The helix-turn-helix domain-containing protein from *Alicyclobacillus* offers a binder a mixed surface. Greasy side chains such as the target's L17, L47, W50 and L51 sit beside polar or charged ones such as R16, K44, S48, Q52 and Q54. A binder has to bury the first group without leaving the second short of partners. The binder here is a nanobody, numbered sequentially along its chain, whose three variable loops (CDR1 to CDR3) do most of the touching. Every structure and every effect on binding described here is computed; none has been measured.

Each candidate alters the template, the best design so far, and replaces it only if predicted to bind better.

The target: MYTNMLSVHEVAKILRLPVVTVYELVRKNCLPANRLDQRILISKYDLSVWLQGQNNGQYTGVLPQAPRRFAK
The starting binder, and first template: QVQLVEYGGGSVQAGGYLRLSCVASGSTSSIILSGWYRQAPGKERELVASIDILDGTKYADSVKGRFTISRDNAKNTVYLQMNSLKPEDTAVYYCAAKRHVLSSNYYWGQGTQVTVSS

Modelled complex:
Amino acid sequence: MYTNMLSVHEVAKILRLPVVTVYELVRKNCLPANRLDQRILISKYDLSVWLQGQNNGQYTGVLPQAPRRFAK
Amino acid sequence: QVQLVEYGGGSVQAGGYLRLSCVASGSTSSIILSGWYRQAPGKERELVASIDILDGTKYADSVKGRFTISRDNAKNTVYLQMNSLKPEDTAVYYCAAKRHVLSSNYYWGQGTQVTVSS
């Protein structure tokens, strides 16, 4: 039942981030994750929700506060 | 660098439909989130719909069931199918794309006017 689950390395590849950065996001509770069989797994659903929260008219949360925006 | 161009805006009667297209060029393989925003005169810009790299979608409550976002990766194009249009949908519609989750690389098109008359 893990077809909708991603490893940290898979998430890093999708997001084009260093693997250590993904581990930091999980450790800081910025990116929801589950522990299964001594692995950190991120559901595709939780990753999508997290992505959808990225700066959709708000400059908050996961990203460093970026000063350059058209809407603000 | 990513450049976005919106197509498909125009005037339509209430109850009608329009389909907007957003064609992306440049470093499009790095896009993780694409979306449509709108801004009516005197109002704040609001998210209408977004689609992420995992094909997850999100819609504003005011458009759920009437609008559908989709993507054609072969054409680097994101679509917004707008059905059952209402005068309150009148706005400038902007395409937006985000390349990197942890950066300020966020790109906007120039906008396309949608006008819905009663």

### D52L/K98N/V101L

In the template, the binder's D52 (CDR2) hydrogen-bonds to the target's S48 and Q52 and lies against S48 and L51. In CDR3, the binder's K98 rests on the target's Q54, and V101 on L17 and W50. Does D52L/K98N/V101L hurt or help binding to the target?

It hurts, and by a large margin, according to the prediction. The template stays. The model cannot place the new side chains with confidence, so there are no new contacts to read. One plausible factor is that leucine at 52 cannot make aspartate's hydrogen bonds, but the three changes came together and the blame can't be divided.

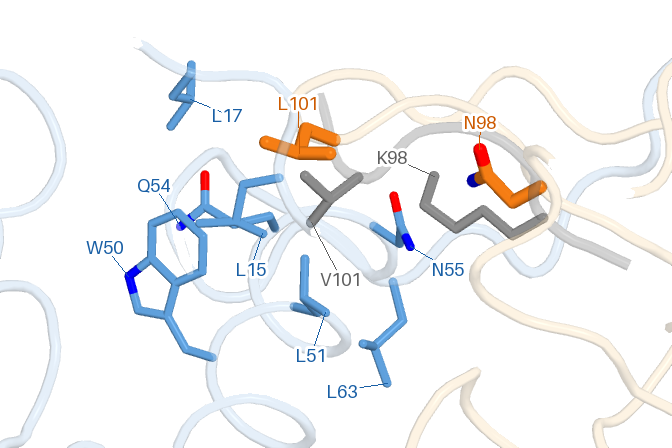
The binder's K98N and V101L near the target's L17, W50 and Q54, with the old side chains gray, the new ones orange and the target's residues blue. These views use one predicted model apiece and draw its polar contacts as dashes; the text counts only contacts that most of the models share.

### I32L/R99T

The binder's I32 (CDR1) only grazes the target's I14 and L51, and its R99 (CDR3) has no lasting contact. With I32L/R99T, is binding to the target tightened or loosened?

Tightened, by the look of the prediction, and this candidate becomes the template. The binder resettles: L32 now lies against the target's L15, the backbone of T99 hydrogen-bonds to R16, and the binder's L102 reaches W50. In exchange, the binder's S30 leaves R16 and I53 leaves I14. The new greasy contact at L15 may contribute, though neither change was tested alone.

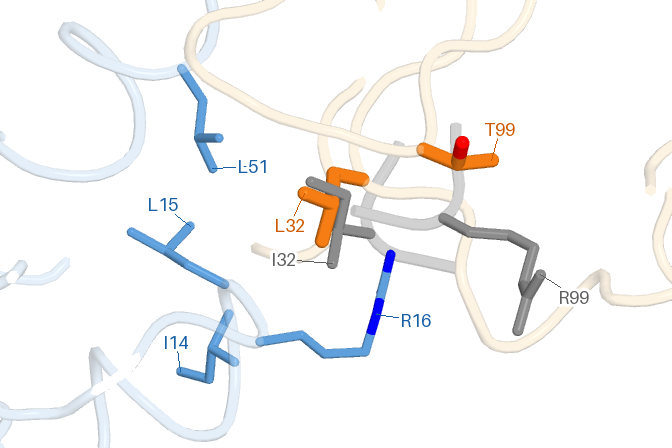
The binder's I32L and R99T beside the target's I14, L15, R16 and L51.

### L32S

The binder's L32 now covers the target's L15. What happens to binding of the target when the binder carries L32S?

Binding probably deteriorates, so the template stays. S32 finds no steady partner. As the pose moves, the binder's I53 gains I14 and V101 gains L51, but K98 and V101 both lose Q54, and so does the Y106 side chain, which had hydrogen-bonded to its backbone. The likely reason is that serine is too small and polar to replace leucine's greasy contact.

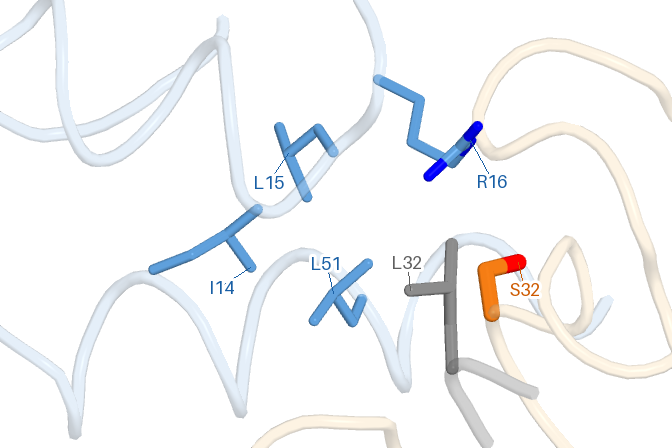
The binder's L32S beside the target's I14, L15, R16 and L51.

### L54Q/N105T

The binder's L54 (CDR2) nestles against the target's K44, L47 and S48, while its N105 (CDR3) touches nothing steadily. Judge the L54Q/N105T variant: does binding to the target drop?

Yes, it is predicted to drop a long way, and the template stays. The binder's Q54 keeps only L47, and T105 still has no partner. The binder's W108 picks up P64 as the pose shifts. Polar glutamine probably suits the greasy L47 less well than leucine does, although N105T may share the blame.

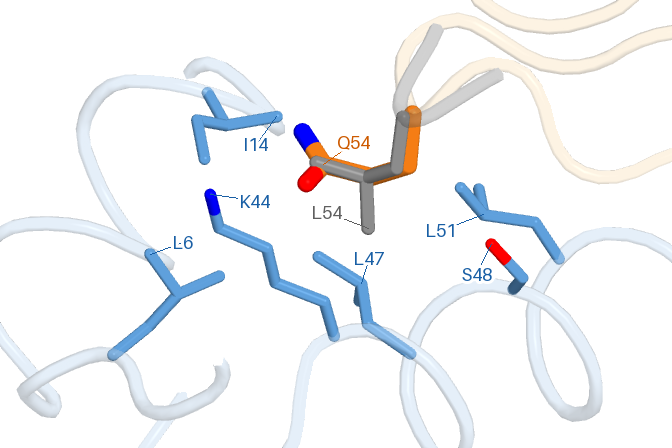
The binder's L54Q beside the target's K44, L47, S48 and L51.

### L33F/S50A/K98S

The binder's L33 (CDR1) leans on the target's N55, S50 (CDR2) hydrogen-bonds to Q52 and N55, and K98 lies along Q54. I'm deciding whether to order the L33F/S50A/K98S variant of this binder. Does it bind the target better or worse than the template?

Worse; the predicted loss is large, and the template stays. F33 and S98 hold nothing steadily, and A50 just brushes Q52. The binder's V101 and Y106 also lose their contacts with Q54. Alanine has no hydroxyl with which to keep serine's hydrogen bonds, which may be part of the cost, but the three changes can't be separated.

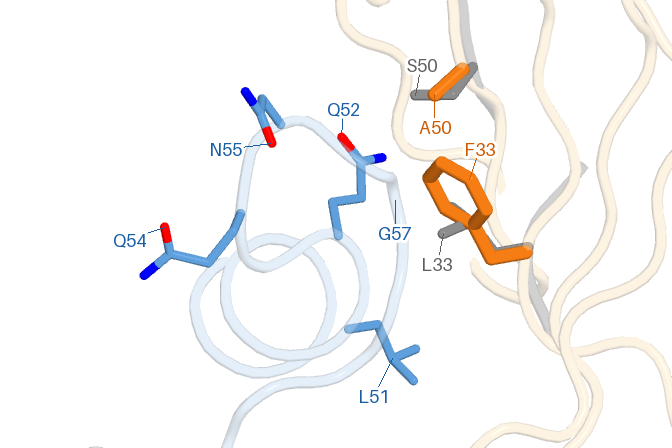
The binder's L33F and S50A beside the target's Q52, Q54 and N55.

### K98H

This time the binder's K98, resting on the target's Q54, changes alone. What does K98H do to the binder's affinity for the target?

Nothing meaningful; predicted affinity holds about steady, and the template stays. The pose shifts somewhat, yet H98 still rests on Q54. Histidine, like lysine, is long enough to cover that residue, which may be why the swap is tolerated.

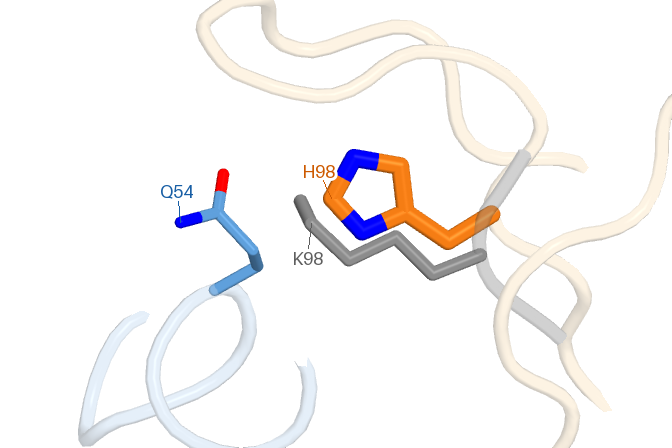
The binder's K98H beside the target's Q54.

### L54S/N105H

The binder's L54 still sits against the target's K44, L47 and S48, and its N105 remains without a steady partner. Does L54S/N105H hurt or help binding to the target?

It hurts, with a large predicted loss, and the template stays. S54 merely skims the three residues that leucine covered, and H105 brushes Q65. The binder's I53 gains I14, but V101 loses Q54 and L102 loses W50. Serine is probably too small and polar to fill leucine's place, though N105H came along with it.

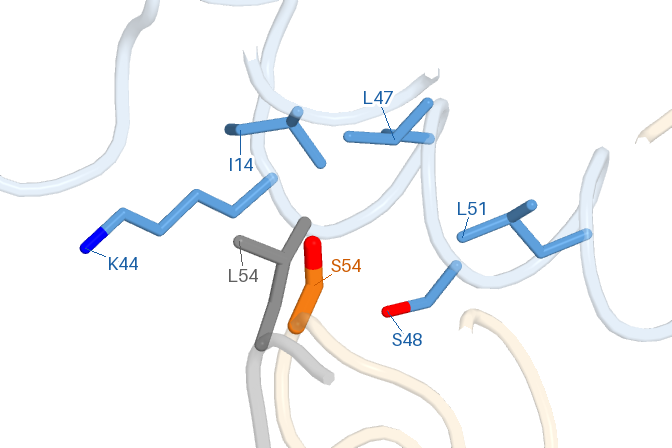
The binder's L54S beside the target's K44, L47, S48 and L51.

### L32G/S104L/Y107G

The binder's L32 covers the target's L15, S104 (CDR3) brushes Q58, and Y107 (CDR3) has no steady contact. With L32G/S104L/Y107G, is binding to the target tightened or loosened?

Loosened, by the look of the prediction, and severely; the template stays. None of the new side chains can be placed with confidence. Glycine has no side chain to cover L15, which may matter, but three changes at once leave the cause open.

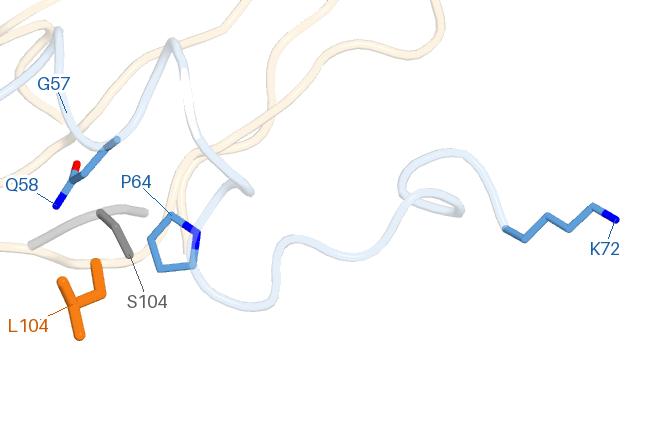
The binder's S104L near the target's G57, Q58, P64 and K72.

### N105D

The binder's N105 touches nothing steadily, and here it changes alone. What happens to binding of the target when the binder carries N105D?

Binding probably improves, and this candidate becomes the template. D105 also has no steady contact with the target. The change adds a negative charge, but the contacts don't explain the gain.

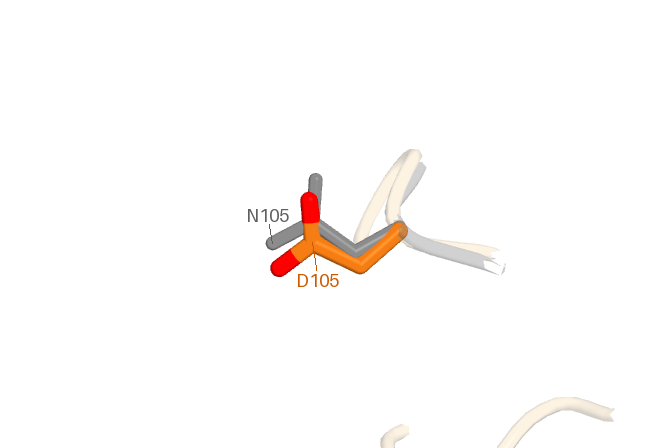
The binder's N105D, with the old binder laid onto the new pose and no target residue close enough to draw.

### I51Q/L102W

The binder's I51 (CDR2) lightly meets the target's Q52. Its L102 (CDR3) sits on W50, and its backbone hydrogen-bonds to Q54. Judge the I51Q/L102W variant: does binding to the target drop?

Yes, the predicted drop is large, and the template stays. Q51 loses its light contact. W102 keeps W50 and adds L25, and the binder's Y106 gains P64. However, L33 loses Q54, while the side chains of Y37 and S50 lose their hydrogen bonds to N55. Tryptophan's bulk may have forced the binder to shift, though I51Q can't be ruled out.

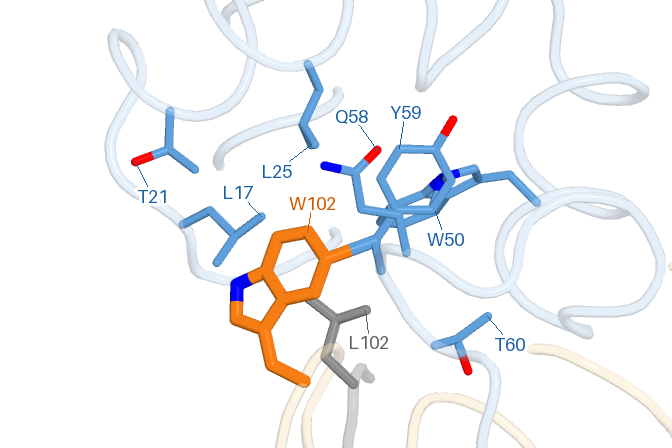
The binder's L102W beside the target's L17, L25, W50 and Y59.

### K58Y

The binder's K58 (CDR2) lies against the target's Q52. I'm deciding whether to order the K58Y variant of this binder. Does it bind the target better or worse than the template?

Neither; it's predicted to be about the same, and the template stays. Y58 meets Q52 more lightly than lysine did, so that contact probably carries little weight.

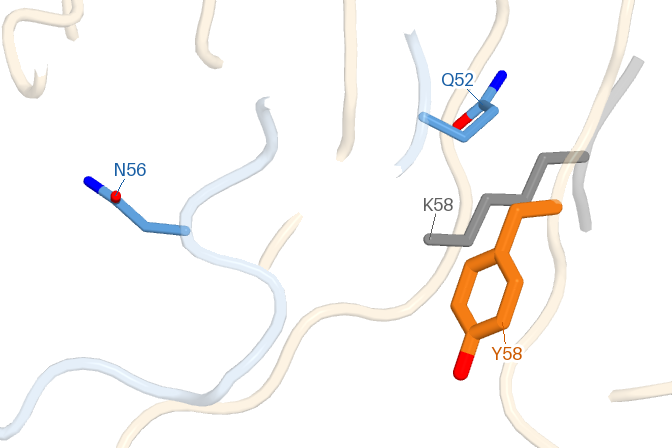
The binder's K58Y beside the target's Q52 and N56.

### I53V/S103T/Y106R

The binder's I53 (CDR2) grazes the target's I14 and L51, and S103 (CDR3) grazes Y59. The Y106 side chain (CDR3) hydrogen-bonds to the backbone of Q54 and N55 and lies against N55. What does I53V/S103T/Y106R do to the binder's affinity for the target?

It raises it, by prediction, and this candidate becomes the template. V53 and T103 keep the same light contacts, while the R106 side chain keeps only the hydrogen bond to the backbone of N55. On paper the contacts shrink, so they don't explain the gain, and no single change can claim it.

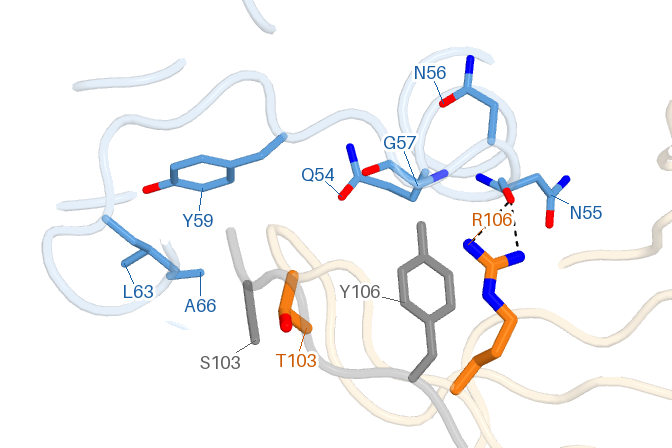
The binder's S103T and Y106R beside the target's Q54, N55 and Y59.

### L32Y

The binder's L32 still covers the target's L15. Does L32Y hurt or help binding to the target?

It hurts, according to the prediction, and the template stays. Y32 turns to L51 and Q54 instead. The binder's L54 gains I14, and the R106 side chain gains a hydrogen bond to the backbone of Q54. Against that, the backbones of S30 and T99 both lose their hydrogen bonds to R16, and L33 loses L51. Tyrosine is probably too large to sit where leucine did.

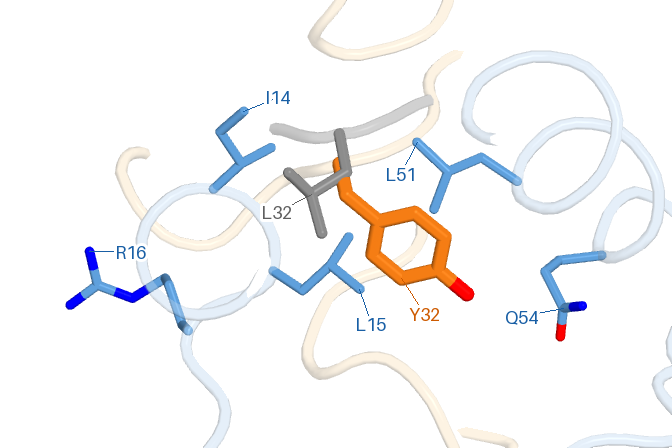
The binder's L32Y beside the target's L15, R16, L51 and Q54.

### S50Y

The binder's S50 hydrogen-bonds to the target's Q52 and N55. With S50Y, is binding to the target tightened or loosened?

Loosened, by the look of the prediction, and by a lot; the template stays. Y50 rests on Q52 and N55 but no longer hydrogen-bonds to them. Around it, the binder's L33 loses Q54, L47 loses N55 and K58 loses Q52. The likely reason is size: tyrosine crowds a place that suits a small side chain.

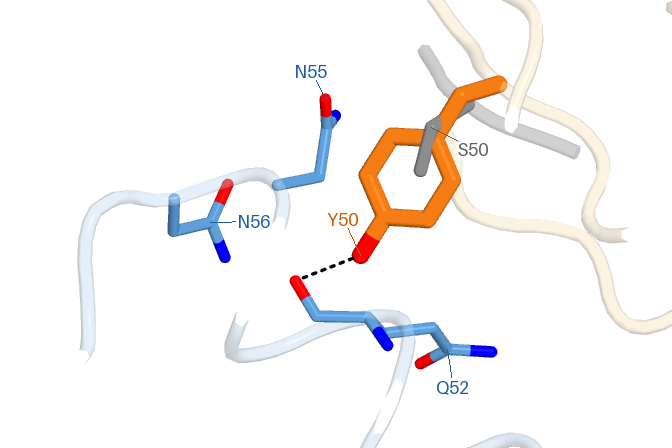
The binder's S50Y beside the target's Q52, N55 and N56.

### K58N/S104T/R106K

The binder's K58 lies on the target's Q52, S104 brushes G57, and the R106 side chain hydrogen-bonds to the backbone of N55. What happens to binding of the target when the binder carries K58N/S104T/R106K?

Binding probably stays level, and so does the template. N58 keeps Q52, T104 sits more firmly on G57, and K106 keeps the hydrogen bond while also resting on N55. Lysine carries the same positive charge as arginine, which fits the small effect.

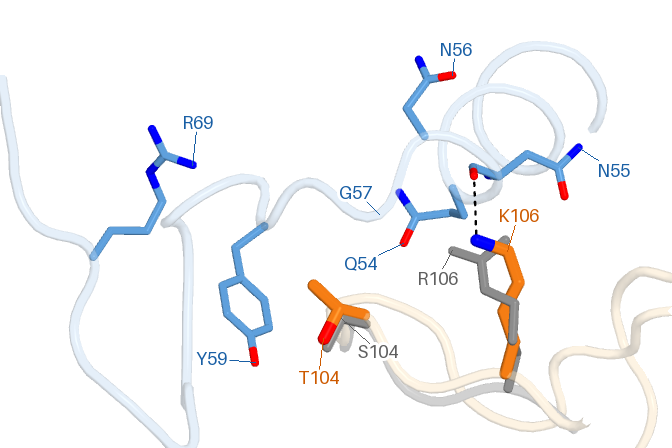
The binder's S104T and R106K beside the target's N55, G57 and Y59.

### T99E

The binder's T99 hydrogen-bonds to the target's R16 through its backbone. Judge the T99E variant: does binding to the target drop?

No, it is predicted to hold about steady, and the template stays. E99 makes the same backbone hydrogen bond. Since the side chain isn't what makes that bond, swapping it probably matters little.

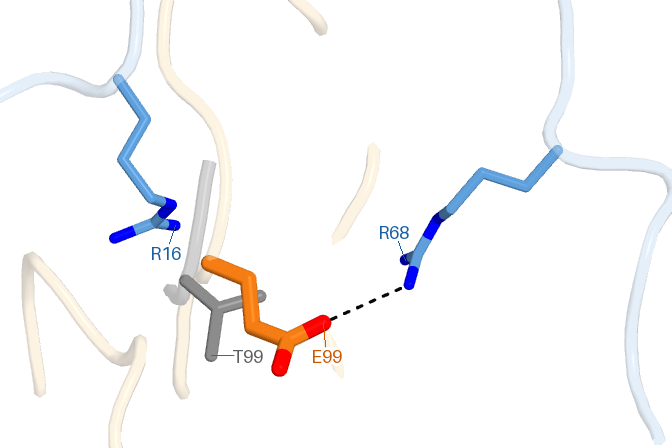
The binder's T99E beside the target's R16 and R68.

### L32N/L33R

The binder's L32 covers the target's L15, and L33 lies against L51, Q52, Q54 and N55. I'm deciding whether to order the L32N/L33R variant of this binder. Does it bind the target better or worse than the template?

Worse; the predicted drop is large, and the template stays. N32 just skims L51. R33 keeps L51 and hydrogen-bonds to its backbone, but gives up the other three residues. The binder's V101 gains L51, while S30 loses R16, L47 loses N55 and S50 loses its bond to N55. Replacing two greasy side chains with polar ones probably costs contact, though the shares are unknown.

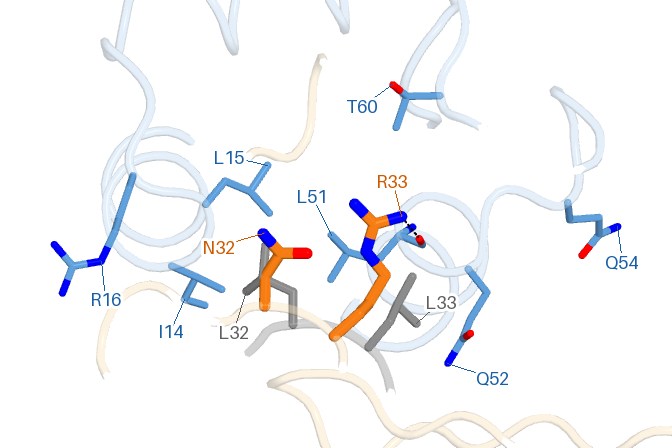
The binder's L32N and L33R beside the target's L15, L51, Q52 and Q54.

### What this target wants

The last template standing is the best design, predicted to bind far better than the start. It carries I32L/I53V/R99T/S103T/N105D/Y106R.

The final binder: QVQLVEYGGGSVQAGGYLRLSCVASGSTSSILLSGWYRQAPGKERELVASIDVLDGTKYADSVKGRFTISRDNAKNTVYLQMNSLKPEDTAVYYCAAKTHVLTSDRYWGQGTQVTVSS

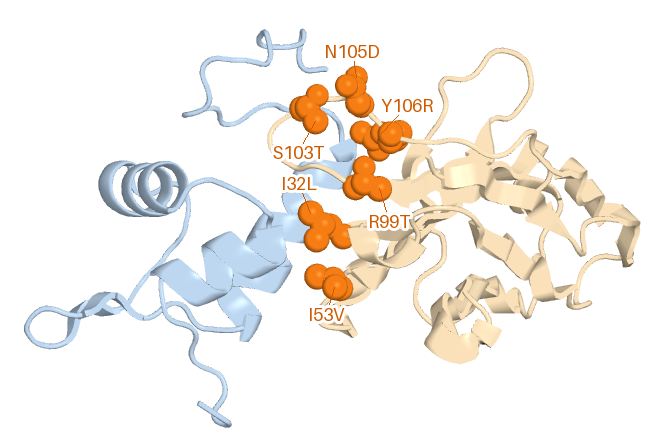
The whole final complex, with the target pale blue, the binder pale orange and the side chains that differ from the start as orange spheres.

The predictions favor a greasy, mid-sized residue at the binder's position 32, against the target's L15: leucine beats serine and tyrosine in single changes. They also favor leucine at 54, over L47 and its neighbors, since both polar replacements came with large losses, though never alone. Position 50 wants a small side chain that can hydrogen-bond to Q52 and N55; tyrosine is clearly disfavored there, and alanine is suspect.

The binder's L33, D52, V101 and L102 make many of the remaining contacts. Changes there came only in losing groups, so keeping them is prudent rather than proven. Position 98 accepts lysine or histidine over Q54. Position 58 is tolerant, as is 99, where the backbone makes the contact. At 106, arginine or lysine can reach the backbone of N55. Aspartate at 105 is favored for reasons the contacts don't show.

What to avoid, then, is polar or oversized side chains at 32, polar ones at 54, and bulk at 50.